# Fitting a minibinder to a PTS sugar transporter protein

The surface this binder covers is a patch of helices on a PTS sugar transporter protein from Bacillaceae. Hydrophobic side chains lie exposed there, with lysines, an aspartate and other polar residues around them.

Target sequence: MRSKKTLIHAAVDINQTANQFKSSIVLVMDNKVVDAKSMLGLSNSVLTSDFFRLEIYGEDAEEAKKAMRDVFLSNGLPVEISNK

Starting minibinder, 93 residues: HHHHPSPEDLEVLKEVVELLKIVVKLLEKLLKKIEKYGKTEEDEDEFEPIFYLYLYTLQKFEKYKQKNGNVGTGKAEELKNKANKLLFKIVYN

Predicted complex (target, then binder):
Amino acid sequence: MRSKKTLIHAAVDINQTANQFKSSIVLVMDNKVVDAKSMLGLSNSVLTSDFFRLEIYGEDAEEAKKAMRDVFLSNGLPVEISNK
Amino acid sequence: HHHHPSPEDLEVLKEVVELLKIVVKLLEKLLKKIEKYGKTEEDEDEFEPIFYLYLYTLQKFEKYKQKNGNVGTGKAEELKNKANKLLFKIVYN
Repeated sequence: MRSKKTLIHAAVDINQTANQFKSSIVLVMDNKVVDAKSMLGLSNSVLTSDFFRLEIYGEDAEEAKKAMRDVFLSNGLPVEISNK
Repeated sequence: HHHHPSPEDLEVLKEVVELLKIVVKLLEKLLKKIEKYGKTEEDEDEFEPIFYLYLYTLQKFEKYKQKNGNVGTGKAEELKNKANKLLFKIVYN
């Protein structure tokens, strides 16, 4: 299990990355959708979940998908990005 | 016709602005210390409670915005953007 300090750093890193893109970047959970560009929502998700599924839509979506995979990987967090 | 926040809502917004000012001040102080002396484990211990104070403040701000939209939120949004930039600088220092 990662320390809370490591997860906080991950949340800040992921949030900054998401905000670089025009695309919609959301974490999809069983019963809610969380905006990765929201520090509050993203941090709550990162601190409480072991698995992350993203949906990304927009004109720069392909660049955003690559960056989001990279930032989750660099922070040691598994992620799945929906291909629709 | 525009929505008018209640006096109680305006007190919440005032509290949010004051808490954000505190968060920004603490982050600026911590960042200056890190930039001058290098990042230490004690700095990580100092960072964590500031981050949770920030999240607490954002929760109050979000509740205000759910009820009132962006009425009167300019200063709080400015401080929120500043806090986010400081957080990133601390994490990547």

The binder meets this patch with its second and third helices. All structures here are computer models, and every outcome is a prediction drawn from them, not a measurement. Each trial mutates the best binder so far, called the working design.

## Trial 1: Y52F

Binder Tyr52, in helix 2, rests against target Ile8. Is Y52F a gain, a loss or neutral for binding?

Prediction: Neutral.

Phe52 reaches target Lys4 and Leu47 as well as Ile8. The hydroxyl seems dispensable, but the wider contact brings no clear benefit, so Tyr52 stays.

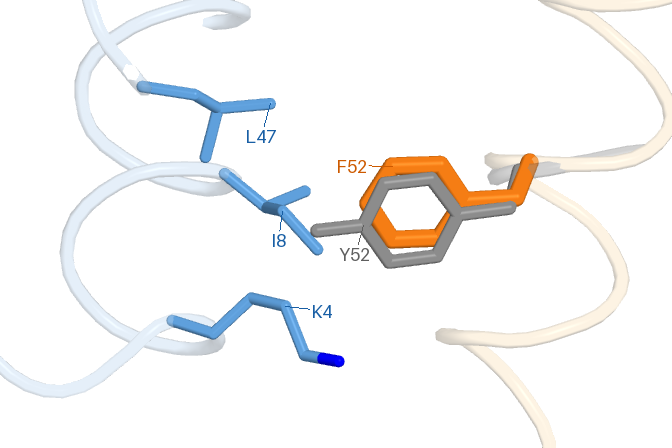
Y52F beside target Lys4, Ile8 and Leu47, with the old side chain gray, the new one orange and target residues blue. Throughout, dashed lines are the polar contacts of just the one model drawn; the text counts only contacts that most of the models share.

## Trial 2: L58V

Further along helix 2, Leu58 sits against target Met39 and Leu40. Does the L58V variant bind more tightly than the working design?

Prediction: No, far less tightly.

The variant has no reliable bound arrangement to inspect. Valine is shorter and less suited to helices, so it may fail to reach this hydrophobic pair.

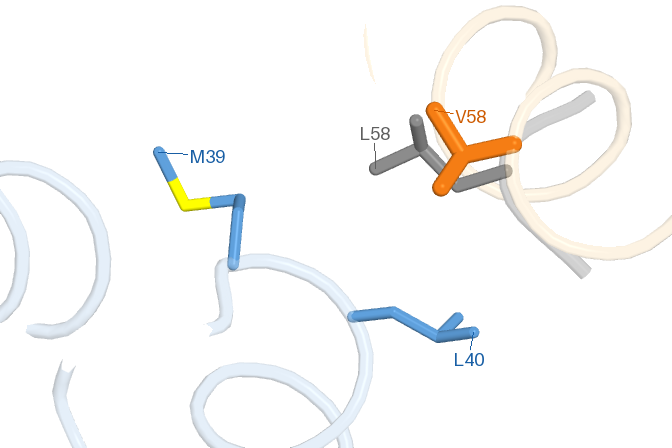
L58V with target Met39 and Leu40.

## Trial 3: Y52L/Y54K

Binder Tyr52 contacts target Ile8, while Tyr54 only grazes target Met39. Does Y52L/Y54K bind more or less avidly than the working design?

Prediction: Much less avidly.

The model cannot place this binder with confidence. Removing both rings and putting a charge near a methionine could disrupt packing, but the two effects cannot be separated here.

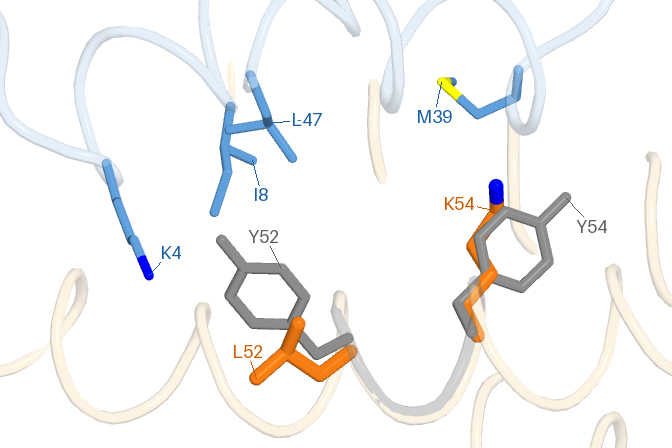
Y52L/Y54K laid onto the earlier design's pose, with target Lys4, Ile8, Met39 and Leu47.

## Trial 4: V91I/Y92H

In helix 3, Val91 touches target His9 and Val12, and Tyr92 lies against target Asp13, hydrogen bonding to it. Is V91I/Y92H likely to strengthen binding?

Prediction: No, it is probably neutral.

Ile91 keeps valine's partners and adds Asp13, while His92 retains the hydrogen bond but not the packing. The changes may offset each other, and neither is kept.

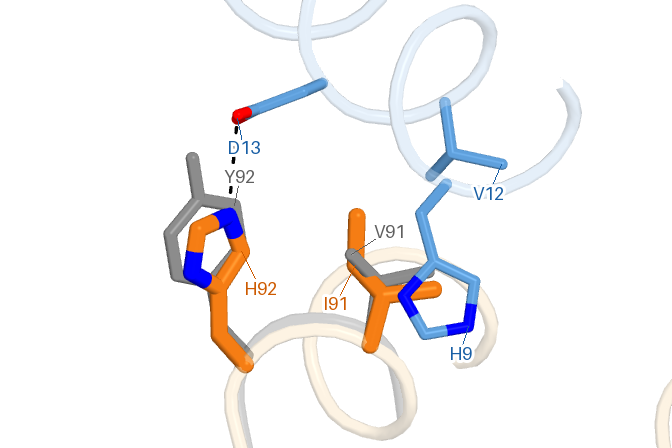
V91I/Y92H with target His9, Val12 and Asp13.

## Trial 5: Q59F/L87F

Gln59 in helix 2 brushes target Leu40, and Leu87 in helix 3 contacts target Val12. Is binding preserved, improved or reduced by Q59F/L87F?

Prediction: Reduced.

Each phenylalanine merely repeats its predecessor's contact. The added bulk may fit poorly, though the contacts do not reveal which ring is responsible.

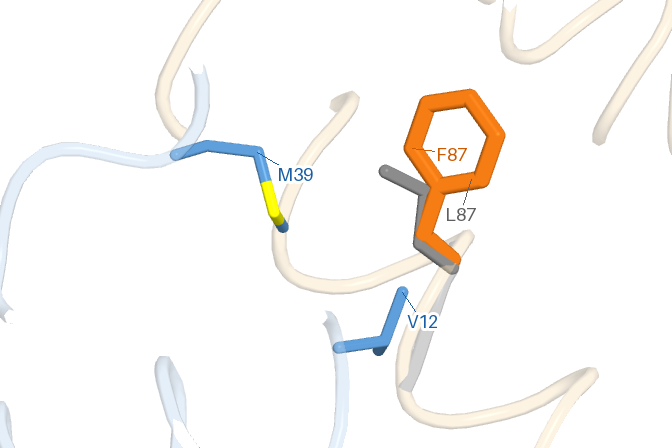
L87F with target Val12 and Met39.

## Trial 6: E44K

Glu44, in helix 2, lies along target Lys5 and hydrogen bonds to target His9. Does E44K make this a better or a worse binder?

Prediction: A worse binder.

Lys44 still touches Lys5, but the hydrogen bond is gone, and binder Leu87 loses contact with target Val12. Lysine cannot accept a hydrogen bond and probably repels Lys5.

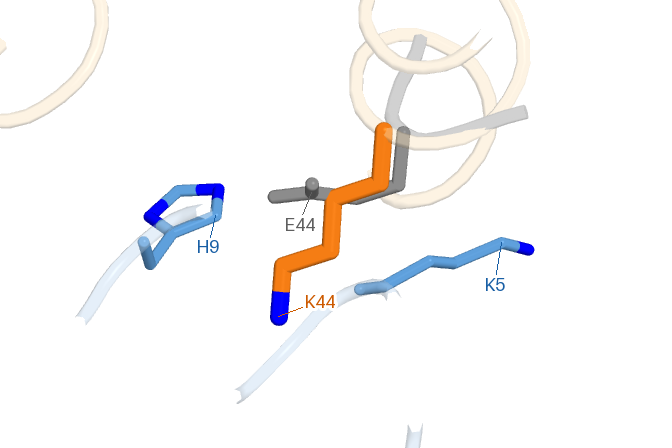
E44K with target Lys5 and His9.

## Trial 7: D45W/L58F

Binder Asp45 forms a salt bridge with target Lys5, and Leu58 contacts target Met39 and Leu40. Is D45W/L58F a gain, a loss or neutral?

Prediction: A large loss.

No dependable complex emerges. Tryptophan cannot form the salt bridge and phenylalanine may crowd leucine's spot, so either could be to blame.

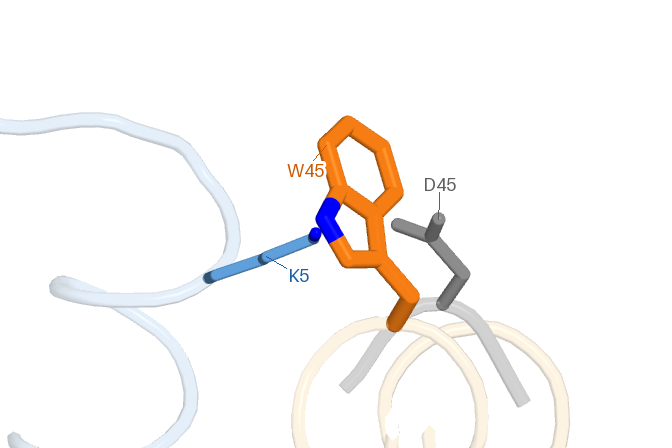
D45W with target Lys5.

## Trial 8: L53S

Leu53, in helix 2, makes no lasting contact with the target. Does the L53S variant bind more tightly than the working design?

Prediction: Yes, more tightly.

Ser53 makes none either, so contacts do not explain the gain. A small polar residue might change how the binder's own helices settle. L53S joins the working design.

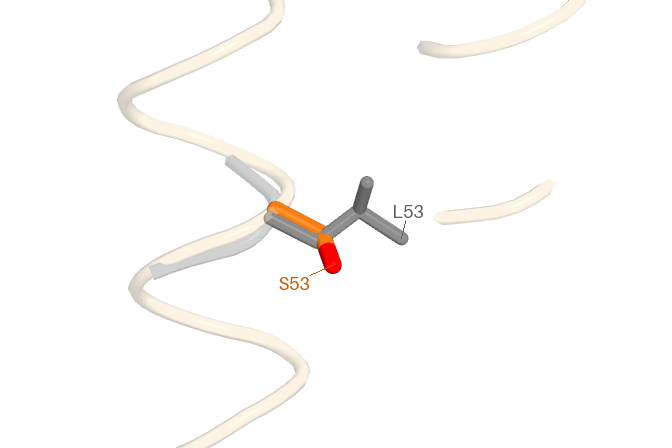
L53S, with no target residue close enough to draw.

## Trial 9: Y52F/Y92D

Binder Tyr52 rests on target Ile8, and Tyr92 packs against and hydrogen bonds to target Asp13. Does Y52F/Y92D bind more or less avidly than the working design?

Prediction: More avidly.

Phe52 again spans target Lys4, Ile8 and Leu47, while Asp92 has no steady partner. Binder Glu48 trades its Ile8 contact for a salt bridge with Lys4, and binder Phe51 leaves target Met39.

The new salt bridge may help. Y52F alone was neutral, hinting at Y92D or the combination, but that test predates Ser53. Both mutations are carried forward.

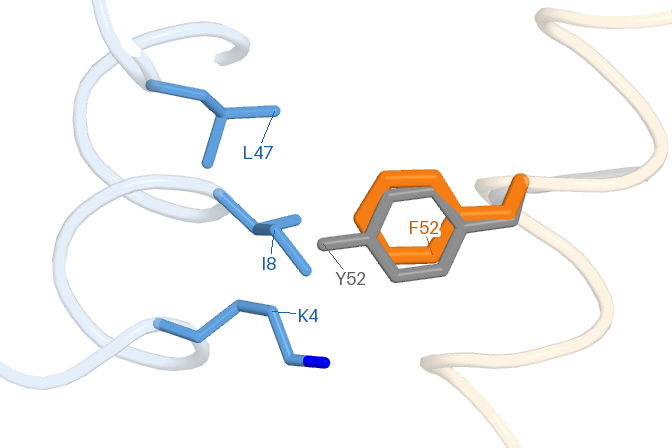
Y52F with target Lys4, Ile8 and Leu47.

## Trial 10: E44H

Binder Glu44 still touches target Lys5 and hydrogen bonds to His9. Is E44H likely to strengthen binding?

Prediction: No, it probably weakens it.

His44 keeps the Lys5 contact without the hydrogen bond. Packing shifts elsewhere, and binder Glu48 loses its bridge to target Lys4. Like lysine, histidine lacks the carboxylate that seems to suit this spot.

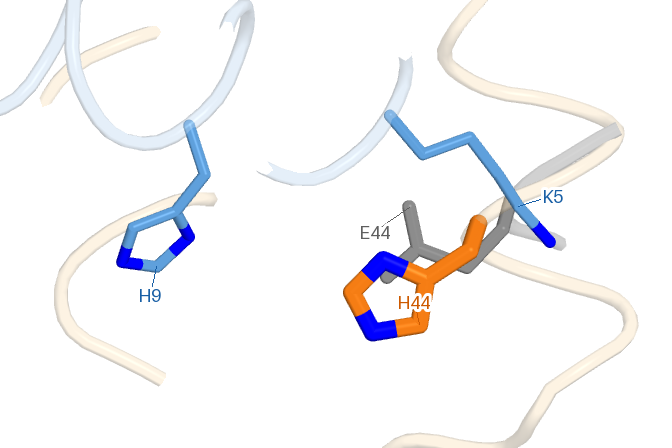
E44H with target Lys5 and His9.

## Trial 11: S53L

Binder Ser53 has no steady target contact. Is binding preserved, improved or reduced when S53L restores the leucine?

Prediction: Reduced.

Leu53 also stays clear of the target, although binder Phe51 regains target Met39. Serine is now favored in two backgrounds, presumably for an indirect reason, and it stays.

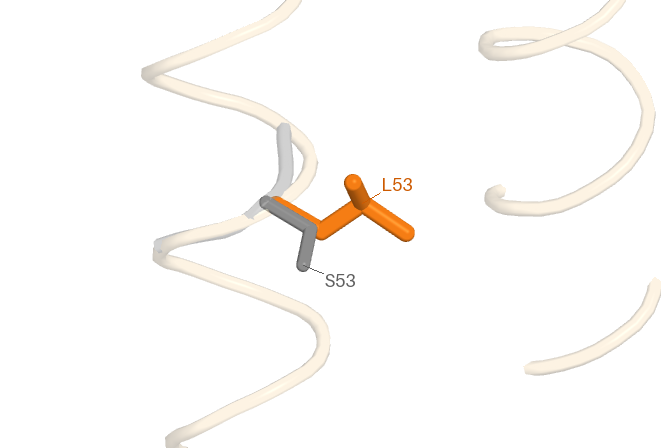
S53L, with no target residue near enough to show.

## Trial 12: F88Y

Phe88, in helix 3, lies against target Val12 and Gln16. Does F88Y make a better or a worse binder?

Prediction: A better binder.

Tyr88 keeps those contacts and reaches target Asn15, packing against it and forming a hydrogen bond. Tyrosine probably suits this boundary, with a ring for the valine and a hydroxyl for the amide. F88Y enters the working design.

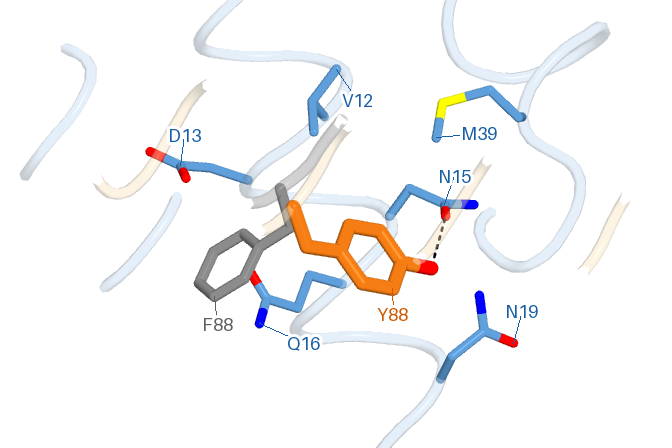
F88Y with target Val12, Asp13, Asn15, Gln16, Asn19 and Met39.

## Trial 13: F47Y

Phe47, in helix 2, sits against target Ile8. Is F47Y a gain, a loss or neutral?

Prediction: A loss.

Tyr47 touches Ile8 too, but gains no hydrogen bond to the target. The likely cost is shielding a hydroxyl from water without giving it a partner.

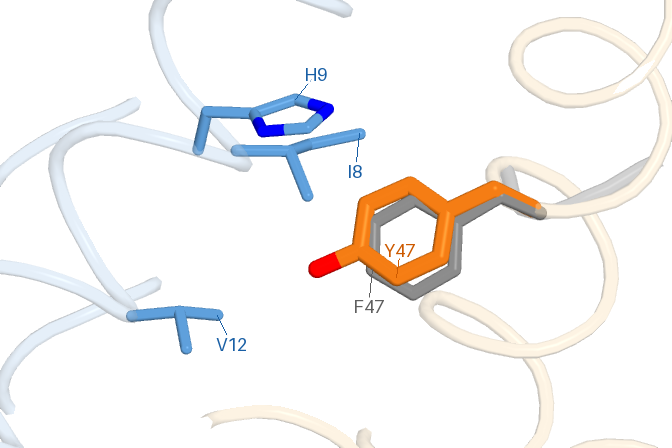
F47Y with target Ile8, His9 and Val12.

## Trial 14: F52L

Binder Phe52 covers target Lys4, Ile8 and Leu47. Does the F52L variant bind more tightly than the working design?

Prediction: No, about as tightly.

Leu52 only skims Lys4 and Ile8. Elsewhere, binder Phe51 picks up target Met39 and Asp92 hydrogen bonds to target Gln16, while Glu44 stops packing against target Lys5.

A ring seems optional here, which casts suspicion on Y54K in trial 3, though the background differs. Phe52 stays.

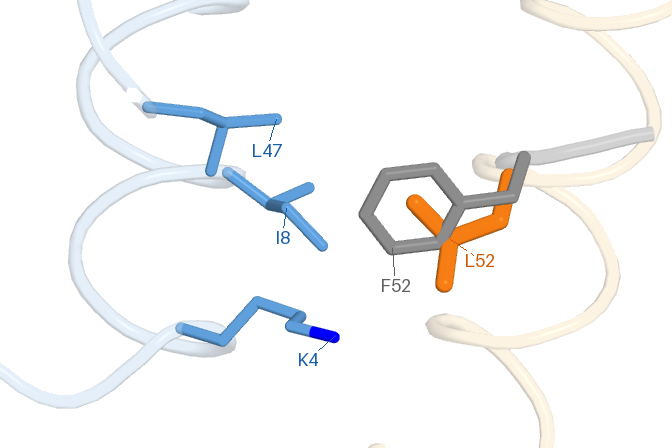
F52L with target Lys4, Ile8 and Leu47.

## Trial 15: L87I

Binder Leu87 now makes only glancing contact with target Val12 and Met39. Does L87I bind more or less avidly than the working design?

Prediction: About equally avidly.

Ile87 sits more firmly on Val12 and binder Phe51 gains Met39, but binder Phe47 loses target Ile8. The packing seems merely redistributed, and Leu87 stays.

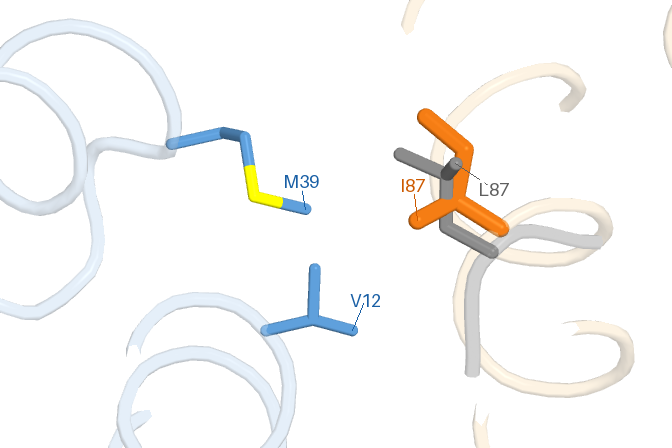
L87I with target Val12 and Met39.

## Trial 16: E62D

Glu62, in helix 2, leans on target Leu40. Is E62D likely to strengthen binding?

Prediction: No, it is probably neutral.

The shorter Asp62 keeps the charge but hardly reaches Leu40, suggesting that this contact contributes little. Glu62 stays.

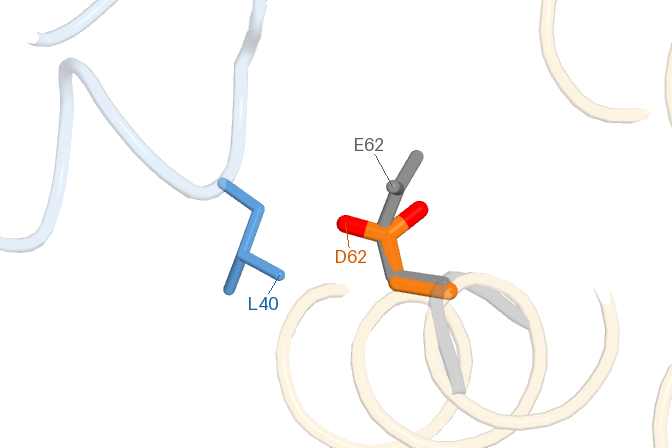
E62D with target Leu40.

## The final design

The best design overall comes from trial 12 and carries Y52F/L53S/F88Y/Y92D. It is predicted to bind far better than the starting binder, with a confidently modeled interface.

Final sequence: HHHHPSPEDLEVLKEVVELLKIVVKLLEKLLKKIEKYGKTEEDEDEFEPIFFSYLYTLQKFEKYKQKNGNVGTGKAEELKNKANKLLYKIVDN

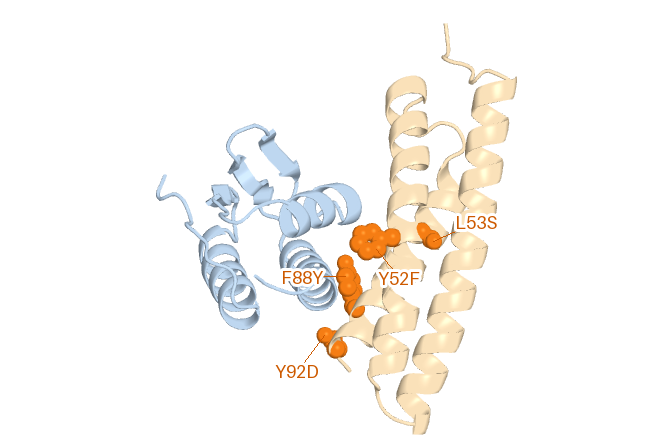
The final complex, with the target pale blue, the binder pale orange and side chains that differ from the start as orange spheres.

## What this target wants

The predictions favor a hydrophobic center. Binder Phe47, Phe51 and Phe52 gather around target Ile8, Phe51 and Val91 cover Val12, and Leu55 and Leu58 meet the Met39 and Leu40 region. Position 52 tolerates tyrosine, phenylalanine or leucine in the backgrounds tried, whereas 47 prefers phenylalanine to tyrosine and 58 prefers leucine to valine.

At the edges, the models favor acidic residues at binder positions 44, 45 and 48, facing target Lys4, Lys5 and His9, and tyrosine at 88 to reach target Asn15. Serine is preferred to leucine at 53, away from the interface. Asp92 is less certain, since it arrived with Y52F and sits near the like charge of target Asp13.

The predictions argue against replacing Glu44 with lysine or histidine, shortening Leu58, or adding a hydroxyl at 47. They also disfavor Y52L/Y54K, Q59F/L87F and D45W/L58F, although each of these pairs can only be judged as a whole.